Designing a nanobody against an archaeal cyclophilin-like protein

A phenylalanine on a loop is the lone aromatic residue at this site on the target, a cyclophilin TM1367-like domain-containing protein from Archaea. Around it lie aliphatic, polar and charged side chains.

Target sequence: MEIRGKAKITCDLKRHLSPRTVGTIMRSLPLEGHAHLLGKSILYFETSVDSGIERSRTEFKKGDVAFLPSTGSICFFLNDTVFAKTMTPIGKLDGDVESLKDAKSGDVLCVYEDTA

Starting nanobody (VHH): EVQLVESGGGLVQAGGSLRLFCAASGFTDSIYMTAWLRQAPGKRREWVAYINTDGVINYADSVRDRFTISRDNAKNTVSLQMNSLKPEDTAIYFCAAVGEGGIVVNGDDNEGLHWGQGTQVTVSS

Structure prediction before any mutation:
């Protein structure tokens, strides 16, 4: 995952967490969209990926990556967070999660396969 | 708008029990989750229990197996049964209504919450 012109961090998508959703996302790469922030705790962007509810949960830890089916959003957790609704767990960030806290609304987020 | 009224706080000896109540009124259809949080003197506010509209319940590790959250949909109330109380449970306890897209975190980055006024719980040794 990359914040264009600002930061780059490895996003380890884990099929065993949510096989159907992770598979669909992997087939849809590369994905990009405008950054949104929910407080200082969740960095996210909307995609056109359509995958239903899968192994959803309410609690996520710093560095978790999740998918929100209602908006097709890929969400990056910057803090341990309880979300009012549920999300599909899809992976973990590997690296310096603090580097993402400089993201601002409207930045471009890119998720792409790291084997150019 | 959502309004919350807390009750049930007080002074109790260690090992004792209290039951807190949170009564919601107003636009209660906008509530996706009700949470109990607490703040001890000199410490950050921390969540202790929550229940969402789908019936999902969880607890902070420090209170697991001692506290029980429950909801009475007919009365629009959420309660927190606190058993085996310890002096470290001494805090102001807040009820919070969490709207769609809201988040609950430890500290002050909670989003999309409506707060009650808080009720003091004091556990003496």
């Amino acid at each position: 995952m990359e914040i264009r012109g600002k930061a780059k961090i490895t996003c380890d998508l884990k099929r065993h967490l949510s096989p159907r959703t992770v598979g669909t996302i992997m087939r849809s790469l590369p994905l990009e969209g405008h950054a949104h922030l929910l407080g200082k705790s969740i960095l996210y962007f909307e995609t056109s990926v359509d995958s239903g509810i899968e192994r959803s949960r309410t609690e996520f830890k710093k560095g978790d990556v999740a998918f929100l089916p209602s908006t097709g959003s890929i969400c990056f957790f910057l803090n341990d967070t309880v979300f009012a609704k549920t999300m599909t767990p899809i992976g973990k960030l590997d690296g310096d999660v603090e580097s993402l806290k400089d993201a601002k609304s409207g930045d471009v987020l890119c998720v792409y396969e790291d084997t150019a | 708008e959502v309004q919350l009224v807390e009750s049930g706080g007080g002074l109790v000896q260690a090992g004792g029990s209290l039951r807190l109540f949170c009564a919601a009124s107003g636009f209660t259809d906008s509530i996706y989750m009700t949470a109990w949080l607490r703040q001890a003197p000199g410490k950050r506010r921390e969540w202790v229990a929550y229940i969402n509209t789908d019936g999902v319940i969880n607890y902070a590790d420090s209170v697991r197996d001692r506290f029980t959250i429950s909801r009475d949909n007919a009365k629009n109330t959420v309660s927190l049964q606190m058993n085996s109380l310890k002096p470290e449970d001494t805090a102001i306890y807040f009820c919070a209504a969490v709207g769609e897209g809201g988040i609950v975190v430890n500290g002050d980055d909670n989003e999309g919450l409506h707060w009650g006024q808080g009720t003091q719980v004091t556990v003496s040794s």

All structures and outcomes here are computer predictions, not measurements. Numbering is sequential along each chain, with no antibody scheme. Every swap is in the binder, and each mutant is compared with the parent sequence, the best design up to that point.

1. What follows from D to Y at position 109, where the CDR3 aspartate rests against target G39 and K40 and hydrogen-bonds to S41 and the backbone of K40 and S41? The swap is predicted to weaken binding greatly, and the parent sequence stays. The mutant has no reliable placement on the target. A compact carboxylate probably suits these hydrogen-bond donors better than a bulky ring does.

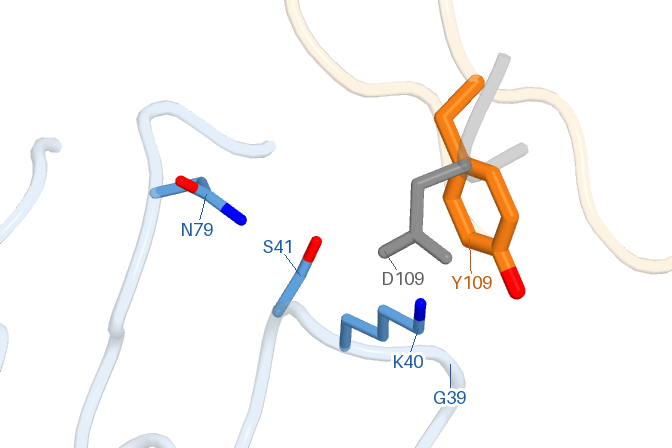
D to Y at position 109, with the old side chain gray, the new one orange and target G39, K40, S41 and N79 blue. Here and below, any dashes link polar atoms that lie close in one sampled model; the text counts only contacts that most of the models share.

2. How does G to R at position 102 fare, given that this CDR3 glycine makes a backbone hydrogen bond to target A84? Predicted binding is sharply reduced, with no dependable bound structure, and the swap is dropped. Such a close approach between backbones may need glycine's small size or flexibility.

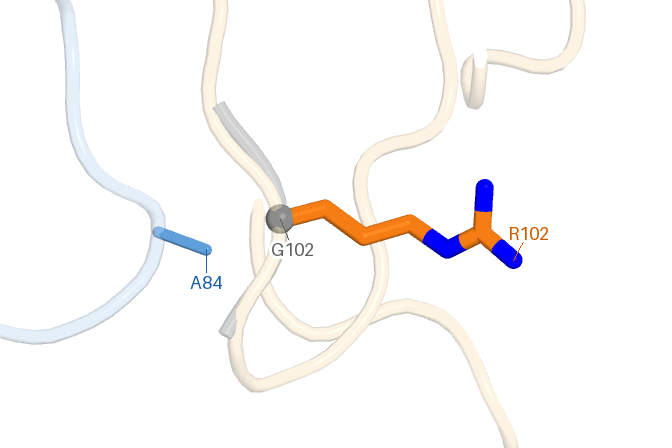
G to R at position 102, beside target A84.

3. What about N to L at position 58, where the CDR2 asparagine touches and hydrogen-bonds to target E59? The modelled interface deteriorates severely, so the parent sequence stands. The new contacts are uncertain, but leucine's side chain cannot donate a hydrogen bond, which plausibly deprives E59 of a partner.

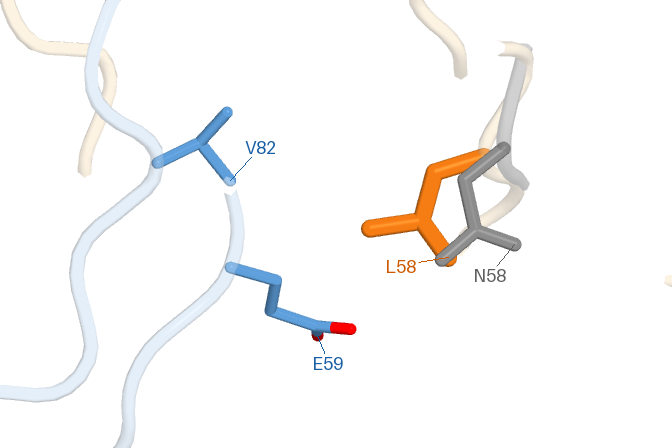
N to L at position 58, with target E59 and V82.

4. What if a mutant combines Y to D at position 50, N to R at 58, V to I at 104 and D to G at 109? In the parent sequence, Y50 contacts target T58, E59 and V82, and joins N58 in hydrogen-bonding to E59. V104 pairs backbones with target V82, and D109 holds target G39 to S41. The set is predicted to weaken binding greatly and is discarded. No clear pose emerges. D50 might repel target E59, but no swap can be singled out.

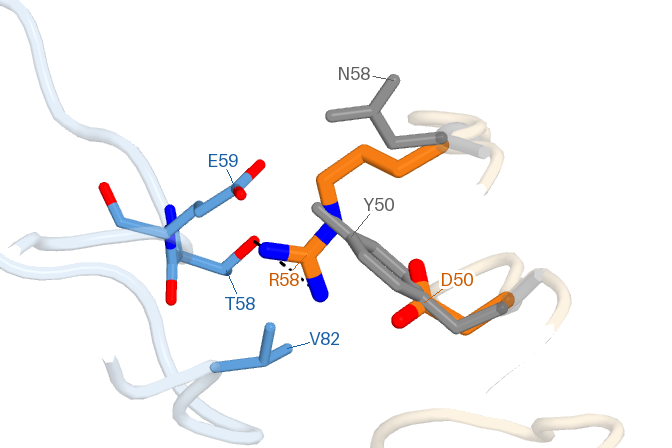
N to R at position 58 and Y to D at 50, with target T58, E59 and V82.

5. What comes of Y to E at position 32, D to N at 109, N to F at 110 and E to K at 111? Y32 in CDR1 leans on target K85, D109 meets target G39 to S41, N110 has no lasting contact, and E111 touches target L38 and G39. Predicted binding is heavily reduced, and the parent sequence remains. The mutant cannot be placed with confidence. Losing two acids and adding a lysine near target K40 may be unfavorable, though the effects are inseparable.

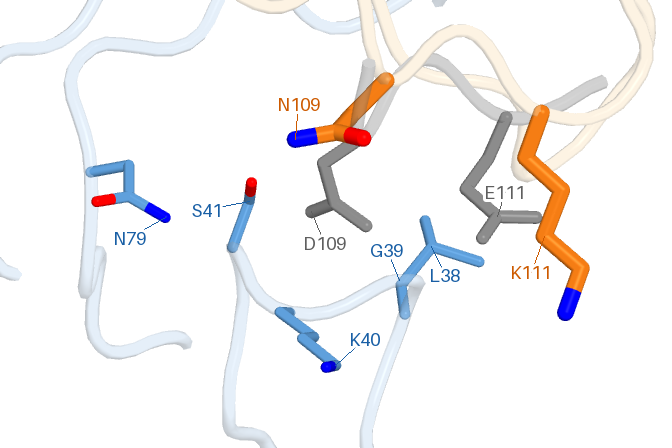
D to N at position 109 and E to K at 111, with target L38 to S41 and N79.

6. How do Y to W at position 50, G to I at 99, G to W at 102 and V to F at 105 act together? Y50 lies against target T58, E59 and V82, G99 grazes target A84, G102 bonds to that alanine's backbone, and V105 contacts target T81. The modelled interface deteriorates drastically, leaving no trustworthy pose, and none is kept. Every swap adds bulk, so crowding is a likely cause.

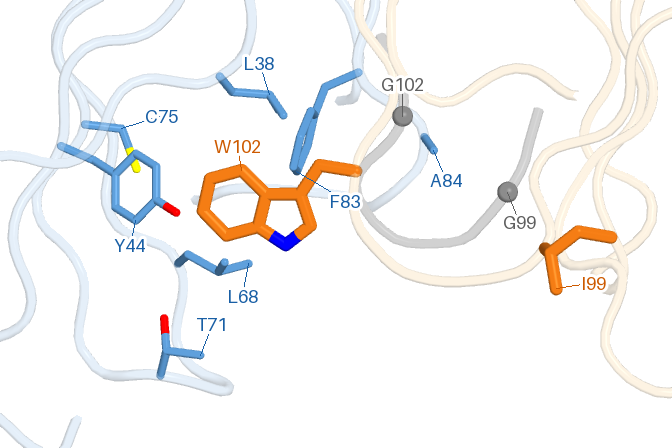
G to W at position 102 and G to I at 99, with target residues including L38, L68, F83 and A84.

7. What happens with Y to H at position 50, V to L at 104, V to Q at 105 and D to S at 109? On the target, Y50 reaches T58, E59 and V82, the two valines meet V82 and T81 respectively, and D109 engages G39 to S41. Predicted binding is greatly reduced, and the mutant is set aside. Its bound arrangement is unresolved, perhaps because several contact patches are disturbed at once.

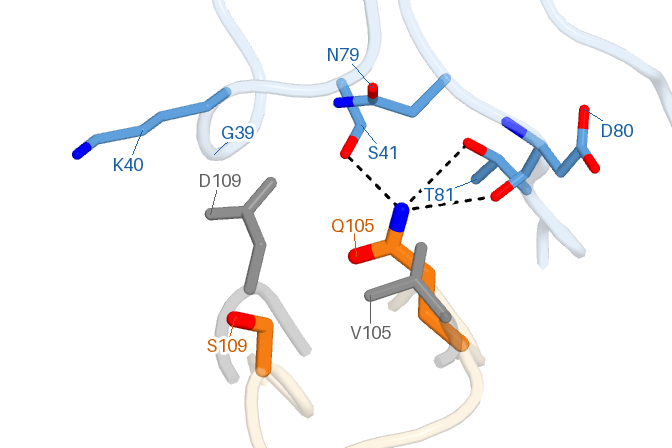
V to Q at position 105 and D to S at 109, with target G39 to S41 and N79 to T81.

8. What does E to V at position 111 do, where the CDR3 glutamate lies against target L38 and G39? It is predicted to strengthen binding, and this mutant becomes the parent sequence. V111 contacts only L38. A nonpolar side chain probably makes a better neighbor for that leucine than a charged one.

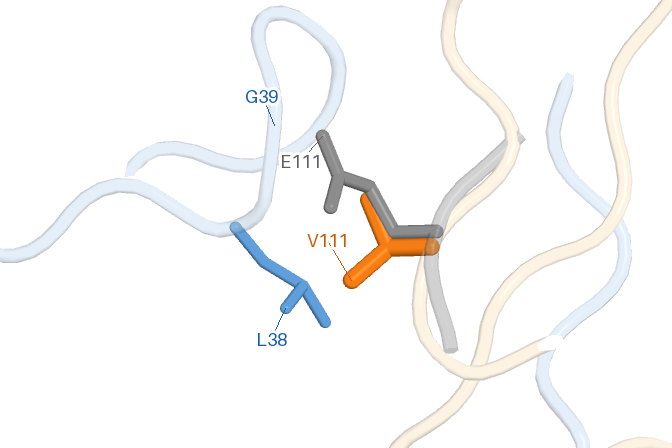
E to V at position 111, with target L38 and G39.

9. What results from T to I at position 28, D to S at 29, V to T at 105 and L to N at 113? Of these residues, only V105 steadily touches the target, at T81. The modelled interface deteriorates, and the swaps are dropped. T105 still meets T81, the other three stay out of steady contact, and binder Y50 gains a hydrogen bond to target T58. These contacts do not explain the loss.

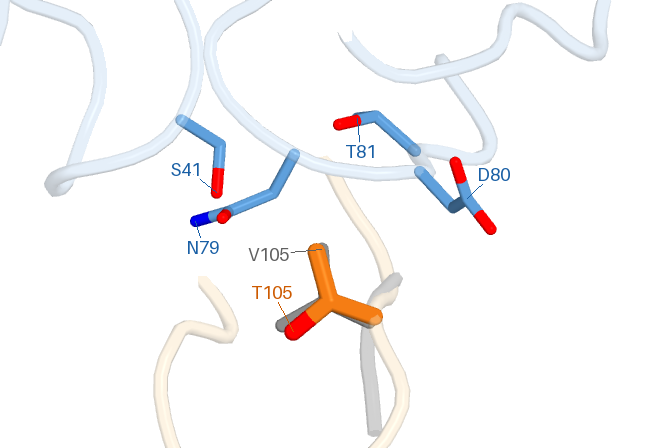
V to T at position 105, with target S41, N79, D80 and T81.

10. How about V to A at position 111, where valine sits against target L38? Predicted binding is reduced, so valine stays. Alanine only brushes L38, suggesting that removing the charge is not the whole story and that the side chain also needs enough reach.

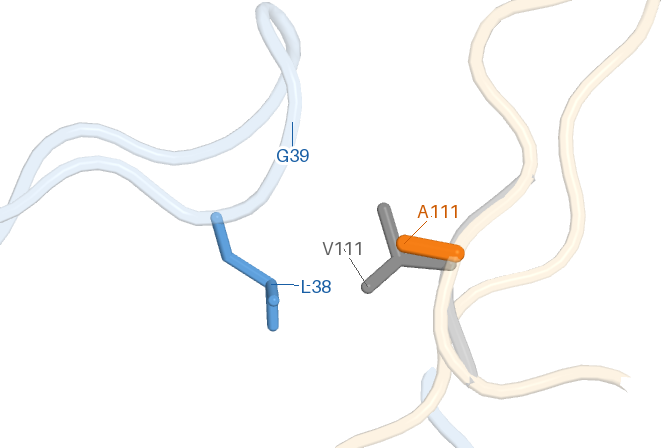
V to A at position 111, with target L38 and G39.

11. What is the effect of G to E at position 99, a CDR3 residue in faint contact with target A84? The modelled interface improves, and E99 joins the parent sequence. Its own contact remains faint, but binder Y32 now touches A84 and binder G101 gains a backbone hydrogen bond to it. The benefit may be indirect, through the shape of the loop.

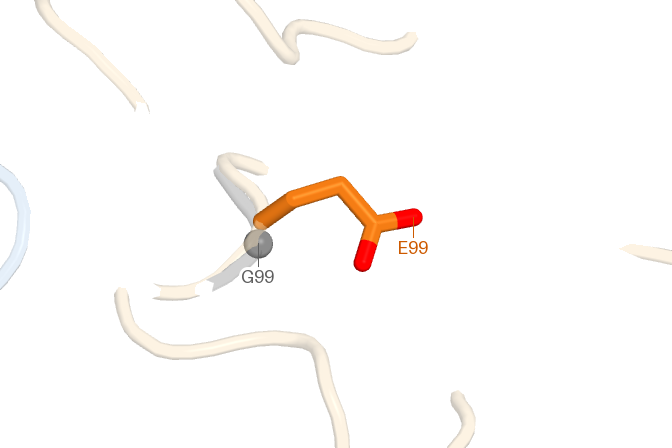
G to E at position 99, with no target residue near enough to be drawn.

12. What if Y to F at position 32 comes with V to I at 56, G to F at 101 and L to V at 113? Y32 touches target A84 and K85, G101 bonds to the backbone of A84, and V56 and L113 have no regular target contact. Predicted binding is improved, and all four swaps carry forward. F32 keeps only K85, I56 grazes target T58 and T86, and V113 still has no steady partner. F101 gives up the backbone bond and settles against target F83. That aromatic pairing is a plausible gain, although no mutant isolates it.

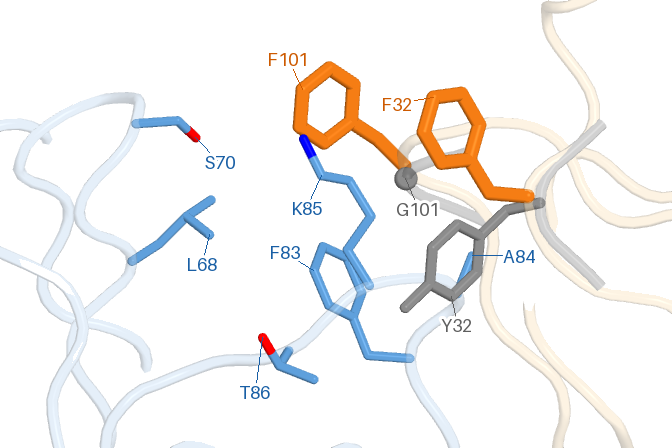
G to F at position 101 and Y to F at 32, with target residues including F83, A84 and K85.

13. How does a mutant fare with F to N at position 32, I to Q at 56, F to M at 101 and D to Y at 109? On the target, F32 contacts K85, I56 skims T58 and T86, F101 meets F83, and D109 holds G39 to S41. The combination is predicted to weaken binding sharply and is discarded. N32 shifts to target A84, Q56 keeps the light contacts, and M101 touches target L68 and F83. Y109 touches and hydrogen-bonds to K40 but loses S41. Binder Y50 trades packing for a hydrogen bond at target T58, and binder N58 gains packing against target E59. The broken network at 109 is a likely contributor, since that swap was also costly alone.

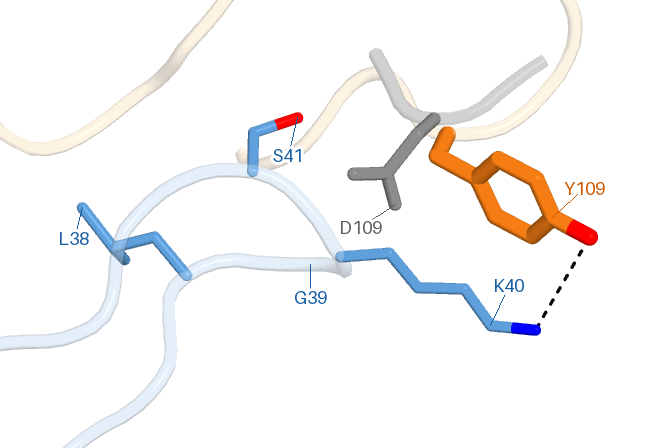
D to Y at position 109, with target L38, G39, K40 and S41.

14. What happens on swapping M to W at position 33, where the CDR1 methionine nestles against target V82 and A84? The modelled interface deteriorates severely, and methionine is retained. No credible pose is found, possibly because a large, rigid ring cannot fit where a flexible chain does.

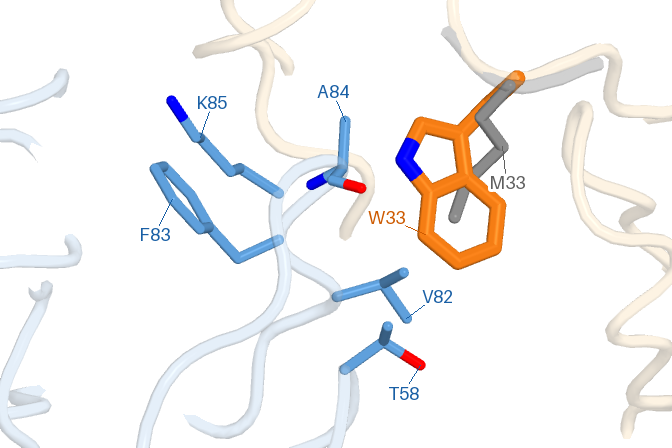
M to W at position 33, with target T58 and V82 to K85.

15. What does G to N at position 102 do, where glycine pairs backbones with target A84? Predicted binding is greatly reduced, and glycine stays. N102 keeps the backbone bond, while binder Y50, N58 and F101 gain interactions with target T58, E59 and S70 respectively. The contacts do not account for the result, though a side chain here may strain the loop.

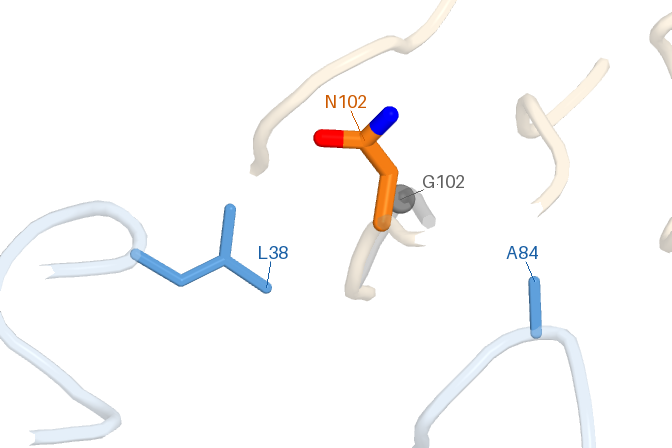
G to N at position 102, with target L38 and A84.

The best design overall is mutant 12, with predicted binding greatly improved over the start. It carries Y to F at position 32, V to I at 56, G to E at 99, G to F at 101, E to V at 111 and L to V at 113.

Final sequence: EVQLVESGGGLVQAGGSLRLFCAASGFTDSIFMTAWLRQAPGKRREWVAYINTDGIINYADSVRDRFTISRDNAKNTVSLQMNSLKPEDTAIYFCAAVEEFGIVVNGDDNVGVHWGQGTQVTVSS

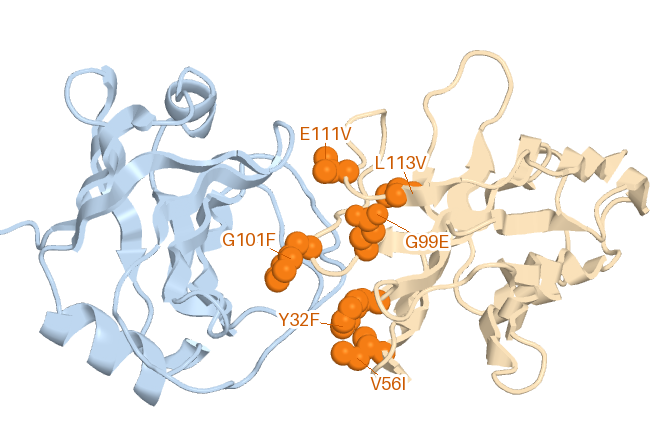
The final complex, with the target pale blue, the binder pale orange and side chains that differ from the start as orange spheres.

What does this target want from a binder? The predictions favor a CDR3 whose G102 and V104 pair backbones with target A84 and V82, while I103 covers target L38, T81 and F83. They favor aspartate at 109 for target K40 and S41, and a nonpolar residue of valine's reach at 111 for target L38. Glutamate at 99 seems to help indirectly, and phenylalanine at 101 is supported only as part of a group.

Elsewhere, the modelled interface uses flexible M33 against target V82 and A84, aromatic W47 and Y50 against target E59 and V82, hydrogen bonds from Y50 and N58 to E59, and a salt bridge from E100 to target K85. The predictions argue against replacing glycine at 102, putting bulky rings at 33 or 109, using leucine at 58, or shrinking 111 to alanine.